Researcher: The target is the RNA-binding protein KhpA from an unclassified member of the Elusimicrobiota, possibly just one domain of it. The site is a largely helical surface, with hydrophobic side chains bordered by charged ones. The binder is a nanobody, numbered sequentially along its chain.

Target sequence: MKELVEYIVKSLVDNSKEVNISIDDSEIGKVIKIKVDDSDKGRIIGKQGKIIKAIRQVVAAAATKKNEKYRVEVLE

Starting binder: QVQLQESGGGLVQAGGSLRLSCVASGRTDGLNVMVWFRQAPGKERKFVAAIVGGRTFYAESVKGRFTISRDNAKNTVHLQMNSLKPEDTAVYYCHSLDSITDEAYWGKGTQVTVSS

The predicted pose of the binder on its target:
Amino acid sequence: MKELVEYIVKSLVDNSKEVNISIDDSEIGKVIKIKVDDSDKGRIIGKQGKIIKAIRQVVAAAATKKNEKYRVEVLE
Amino acid sequence: QVQLQESGGGLVQAGGSLRLSCVASGRTDGLNVMVWFRQAPGKERKFVAAIVGGRTFYAESVKGRFTISRDNAKNTVHLQMNSLKPEDTAVYYCHSLDSITDEAYWGKGTQVTVSS
Repeated sequence: MKELVEYIVKSLVDNSKEVNISIDDSEIGKVIKIKVDDSDKGRIIGKQGKIIKAIRQVVAAAATKKNEKYRVEVLE
Repeated sequence: QVQLQESGGGLVQAGGSLRLSCVASGRTDGLNVMVWFRQAPGKERKFVAAIVGGRTFYAESVKGRFTISRDNAKNTVHLQMNSLKPEDTAVYYCHSLDSITDEAYWGKGTQVTVSS
């Protein structure tokens, strides 16, 4: 999961070396936290949120455990 | 704009093979992320495989049976599906993220039916 998201995000941004992906556990599932250079945040969100929505769809579809929810957050 | 067109679906017996193709047309310079999804009737879409740059990723249920590959000269992504099982029956969708326009694209899907 982490490597898939990392490669996707690095392919979308200008500053690939600033990309950091972490996965934290919570009571309701896992949270994928995406850190990118400030100048790349708009690229990860995409027009009308379409890129971040697509990333969430990939993550949700790639979840291997039934009933395990992944949330995706772009860090400030 | 980018258009994605899937082909290669059909009816096959269990244990058989199919090769899906996804041809990207239009302005394809930013298409570095290509993903195959599948969706069975009444089910959620499931991830099958991705190719991102030169790195490949697979769902556990298809590892060792499916191979994703990319032909950059033809702007085409392939999904070679071997040892097909009835549970592989679904509509297969090609999906791409465009790093130049920050847009996402979906193909219309191709039906794969695996009979027992």

Modeller: All the structures and binding effects here are model predictions, not experimental findings. Each variant is compared with the template, the best design up to that point.

Researcher: Weaker or stronger: the binder with F57L+L97R?

Modeller: Weaker, by prediction, with no reliable binding pose. In the template, F57 in CDR2 lies against target E3, L4 and Y7, while L97 in CDR3 meets target L12 and I51. Losing an aromatic ring or putting a charge among hydrophobic residues could each be responsible.

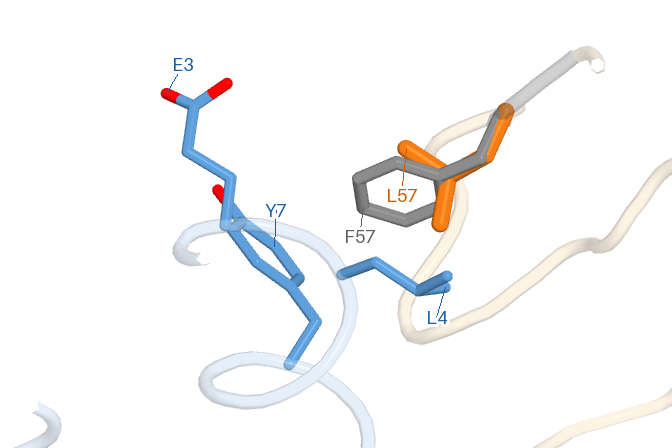
F57L near target E3, L4 and Y7, overlaid on the earlier pose, with the old side chain gray, the new one orange and target residues blue. These views use one predicted model apiece and draw its polar contacts as dashes; the text goes by what most predictions agree on, which may be fewer bonds.

Researcher: What would you expect F57Y+S99D to do to binding?

Modeller: Probably weaken it, and the pose is uncertain. Tyrosine keeps the ring but adds a hydroxyl. S99 in CDR3 rests on target L12 and hydrogen-bonds to target R43 through a backbone contact. Aspartate may sit poorly beside that leucine, but the swaps cannot be separated.

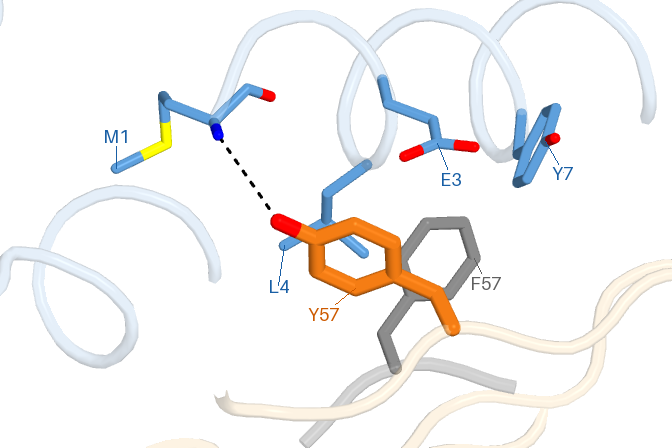
F57Y with target M1, E3, L4 and Y7.

Researcher: What if F57G is applied?

Modeller: Expect much weaker binding, with no dependable placement. Glycine removes the whole side chain that covers target E3, L4 and Y7, and makes the backbone more flexible. This single swap suggests that F57 is an anchor.

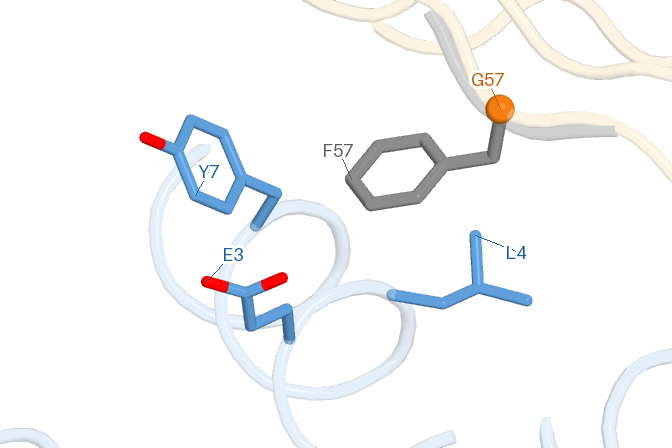
F57G overlaid on the earlier pose, beside target E3, L4 and Y7.

Researcher: How does T101E compare with the template?

Modeller: It probably outperforms it. T101 in CDR3 only grazes target K47, whereas glutamate forms a salt bridge with that lysine and a backbone hydrogen bond appears too. These new contacts plausibly explain the gain. T101E joins the template.

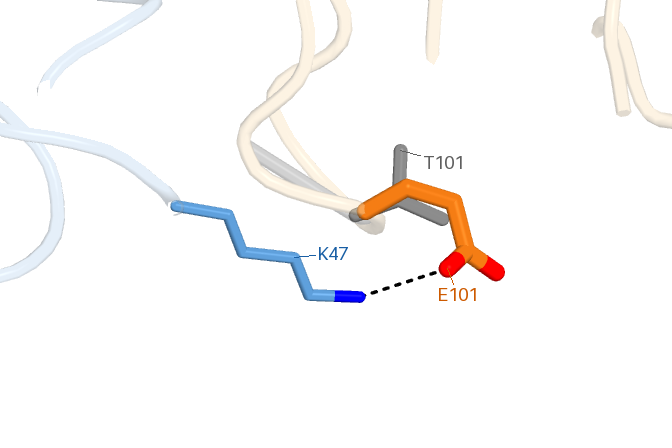
T101E beside target K47.

Researcher: Any binding penalty from E101P+D102N?

Modeller: Yes, a large predicted penalty. Proline gives up both links to target K47. Its CDR3 neighbour D102 has a salt bridge to target R43, contact with G46 and a backbone hydrogen bond with K47, but asparagine only skims that region. Binder R55 also loses its hydrogen bond to target Y7. Proline may distort the loop, though its share of the loss is unclear.

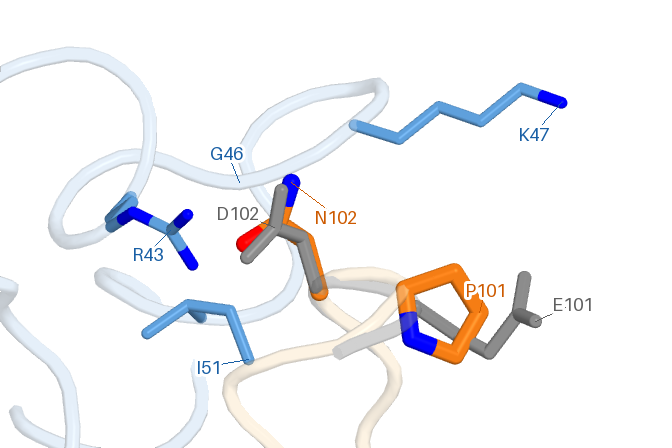
E101P and D102N with target R43, G46, K47 and I51.

Researcher: Weaker or stronger with N32K?

Modeller: Neither, by prediction. N32 in CDR1 hydrogen-bonds to the backbone of target S11, which lysine merely brushes. Binder D102 shifts its packing from target G46 to R43. The lost hydrogen bond seems dispensable, and the template keeps N32.

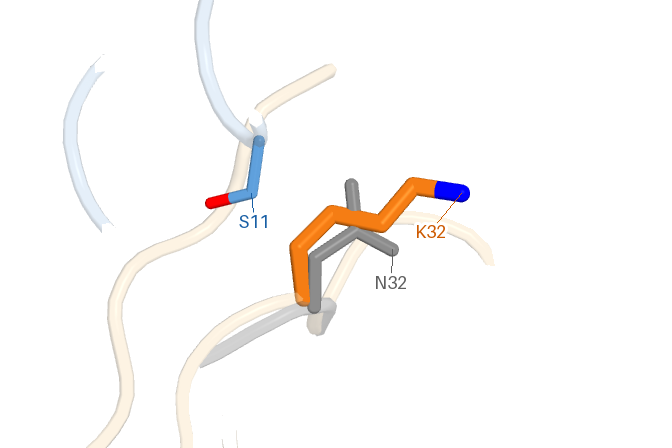
N32K beside target S11.

Researcher: What would you expect from V33L?

Modeller: Probably weaker binding. Either side chain at this CDR1 position reaches target I8. With leucine, however, binder V52 loses contact with I8 and binder L97 with target A54. The longer side chain may push neighbouring parts of the interface apart.

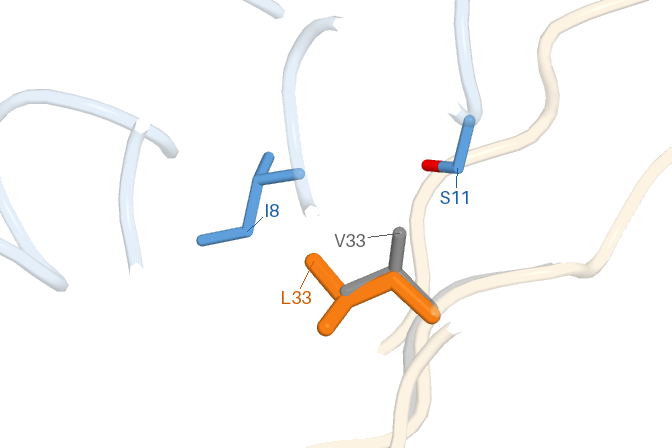
V33L with target I8 and S11.

Researcher: What if the template takes N32W+F57L?

Modeller: Expect far weaker binding, and the model cannot settle on a pose. A bulky tryptophan replaces the hydrogen-bonding partner of target S11, and the ring over target E3, L4 and Y7 goes again. That fits a need for F57, but tryptophan may contribute.

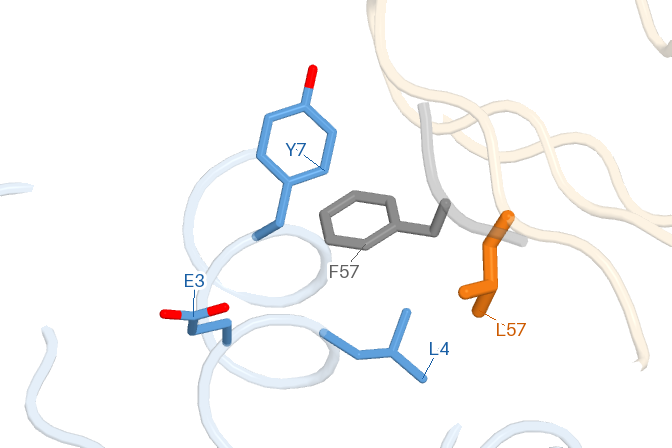
F57L with target E3, L4 and Y7.

Researcher: How does V33K+S99G measure up?

Modeller: It probably falls far below the template, with no trustworthy pose. Lysine brings a charge to where valine meets the target's hydrophobic I8. Glycine removes the side chain next to target L12 and may loosen CDR3. Either could be costly.

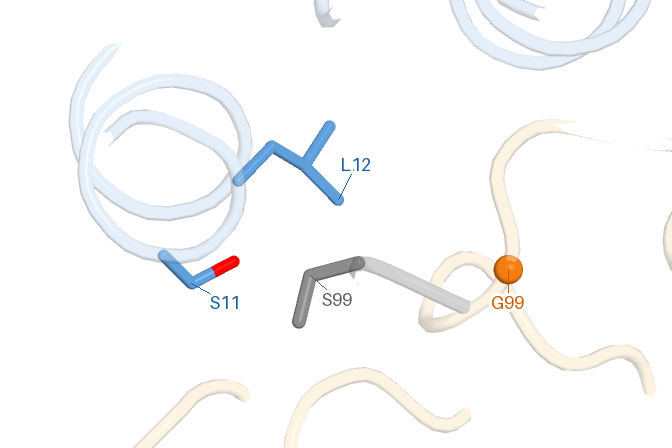
S99G overlaid on the earlier pose, near target S11 and L12.

Researcher: Any penalty from D98S+E103D?

Modeller: None; the prediction is a bonus. In CDR3, D98 lightly touches target I51, and serine lightly touches both I51 and L12. Shortening E103 sacrifices its salt bridge to target K50, leaving faint contacts with K47, K50 and I51. Binder E101 loses its salt bridge to K47, and binder D102 moves its packing from target G46 to R43. These contacts do not readily explain the gain, though removing a charge near hydrophobic residues might help. Both swaps enter the template.

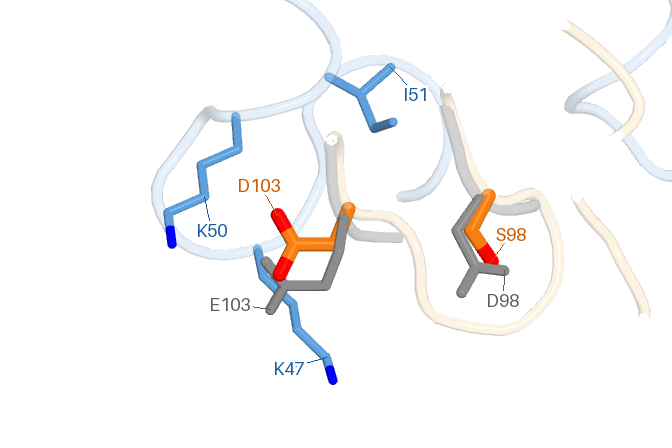
D98S and E103D with target K47, K50 and I51.

Researcher: Weaker or stronger with V52I+R55I?

Modeller: Much weaker, by prediction. Both positions are in CDR2. I52 keeps valine's contacts with target Y7 and I8. I55 still lies against Y7 but cannot form arginine's salt bridge to target E3, and closer contact between binder N32 and target S11 does not compensate. The missing charge is a likely cause, although extra bulk at 52 may matter.

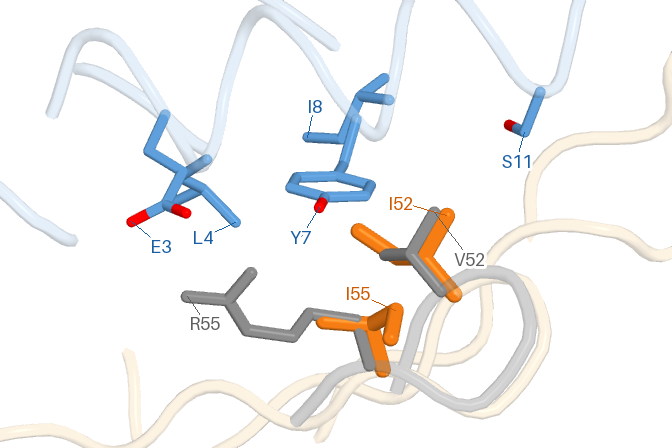
V52I and R55I with target E3, L4, Y7, I8 and S11.

Researcher: What would you expect S98T+A104P to do?

Modeller: Probably weaken binding greatly. Threonine makes the same light contacts as serine. Proline at 104, also in CDR3, settles onto target A54, which alanine only grazes. Yet binder L97 comes away from target L12 and I51, and binder D102 stops packing against target R43. The pair seems to reshape the loop, gaining a local contact at the expense of others.

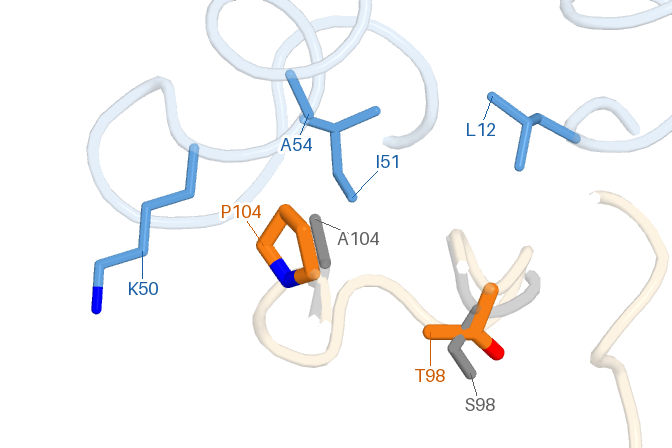
S98T and A104P with target L12, K50, I51 and A54.

Researcher: And if N32G+S99M is applied?

Modeller: Expect much weaker binding. Glycine, like asparagine in this template, hardly reaches target S11. Methionine keeps the contact with target L12 and the backbone hydrogen bond to R43, while binder D102 shifts its packing from R43 to target G46. Such small contact changes leave the large loss unexplained.

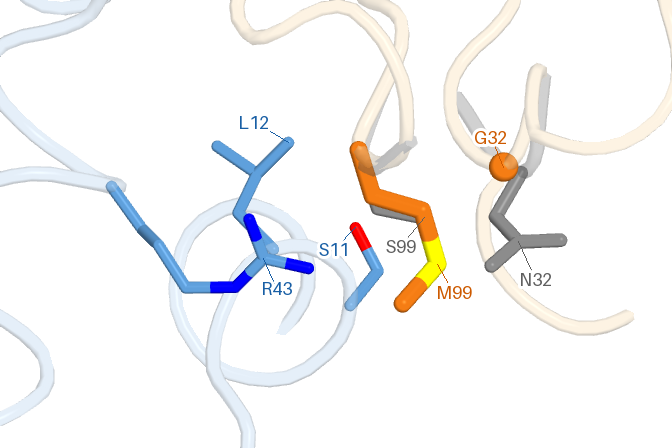
N32G and S99M with target S11, L12 and R43.

Researcher: How does G54E+D102L compare with the template?

Modeller: It probably outperforms it. Position 54 in CDR2 has no lasting target contact before or after. L102 gives up the salt bridge to target R43 but lies against both R43 and G46, keeping the backbone hydrogen bond with K47. Arginine's hydrocarbon stem can accommodate a leucine, which may explain the gain, though an indirect effect of E54 is possible. Both swaps are carried forward.

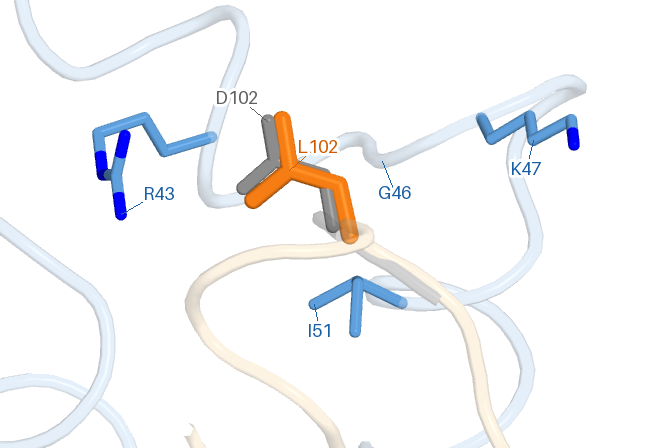
D102L with target R43, G46, K47 and I51.

Researcher: Any binding penalty from L97A?

Modeller: Yes, a penalty is predicted. Leucine fits against target L12, I51 and A54, while alanine only just reaches L12 and I51. This patch apparently needs a hydrophobic side chain large enough to fill it.

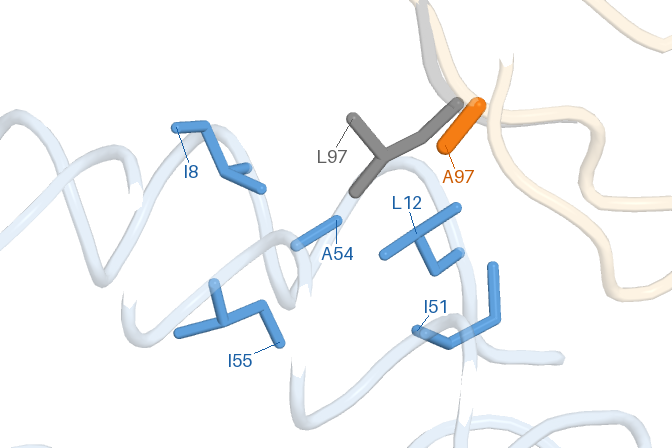
L97A with target I8, L12, I51, A54 and I55.

Researcher: Weaker or stronger with S98E?

Modeller: Far weaker, by prediction. Glutamate loses serine's light contacts with target L12 and I51 and finds no stable partner. Binder S99 also leaves L12, and binder L102 leaves target G46. A long, charged side chain here probably disturbs how CDR3 sits.

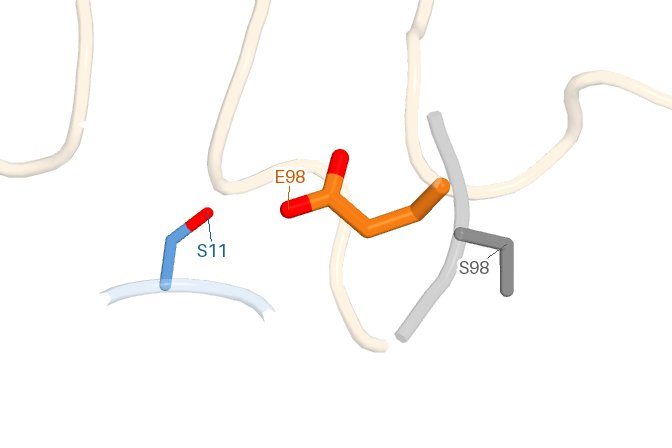
S98E with target S11.

Researcher: What would you expect R55K to do?

Modeller: Probably little or nothing. Lysine preserves both the salt bridge to target E3 and the packing against Y7. A positive charge on a long stem appears sufficient. The template keeps R55.

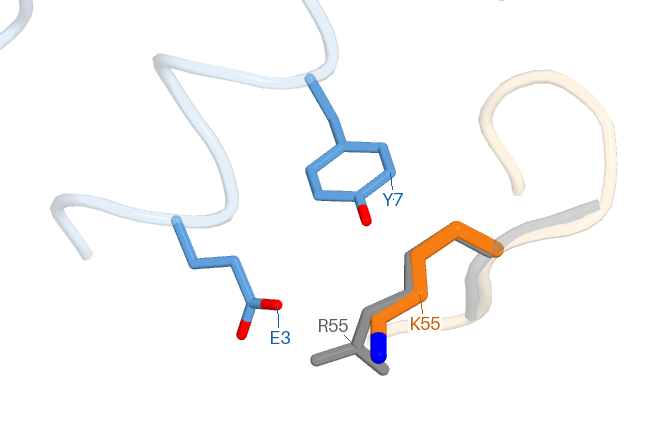
R55K with target E3 and Y7.

Researcher: Which design comes out best overall?

Modeller: The one carrying G54E+D98S+T101E+D102L+E103D. It is predicted to bind far better than the starting design, with a confidently modelled interface.

Final binder: QVQLQESGGGLVQAGGSLRLSCVASGRTDGLNVMVWFRQAPGKERKFVAAIVGERTFYAESVKGRFTISRDNAKNTVHLQMNSLKPEDTAVYYCHSLSSIELDAYWGKGTQVTVSS

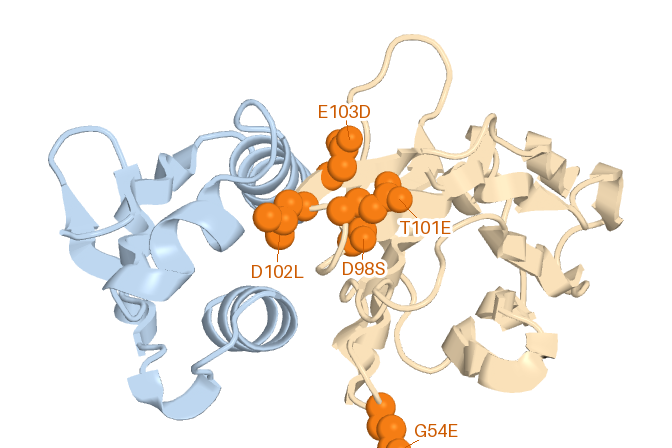
The final complex, with the target pale blue, the binder pale orange and side chains that differ from the start as orange spheres.

Researcher: What does this target want from a binder?

Modeller: The predictions favor well-fitted hydrophobic contacts across its helices. On the binder, that means phenylalanine at 57 over target E3, L4 and Y7, a compact valine at 33 against target I8, and leucine at 97 against target L12, I51 and A54. Binder V52 adds contact with target Y7 and I8. Framework F37 meets target V58 and A61, while framework F47 meets L4, A61 and A62 and forms a backbone hydrogen bond with A61. Neither framework position is varied here.

They also favor arginine or lysine at binder position 55, opposite target E3. In CDR3, they favor small serines at 98 and 99, and leucine at 102 against target R43 and G46, though that evidence comes mostly from paired swaps. Glutamate at 101 helps when introduced, but its salt bridge does not persist, and the best design also does without those from binder positions 102 and 103.

The things to avoid are stripping down binder F57 or L97, enlarging V33 and placing glutamate at 98. Prolines in CDR3 and positive charges on the hydrophobic patch also look risky, although they appear only alongside other swaps.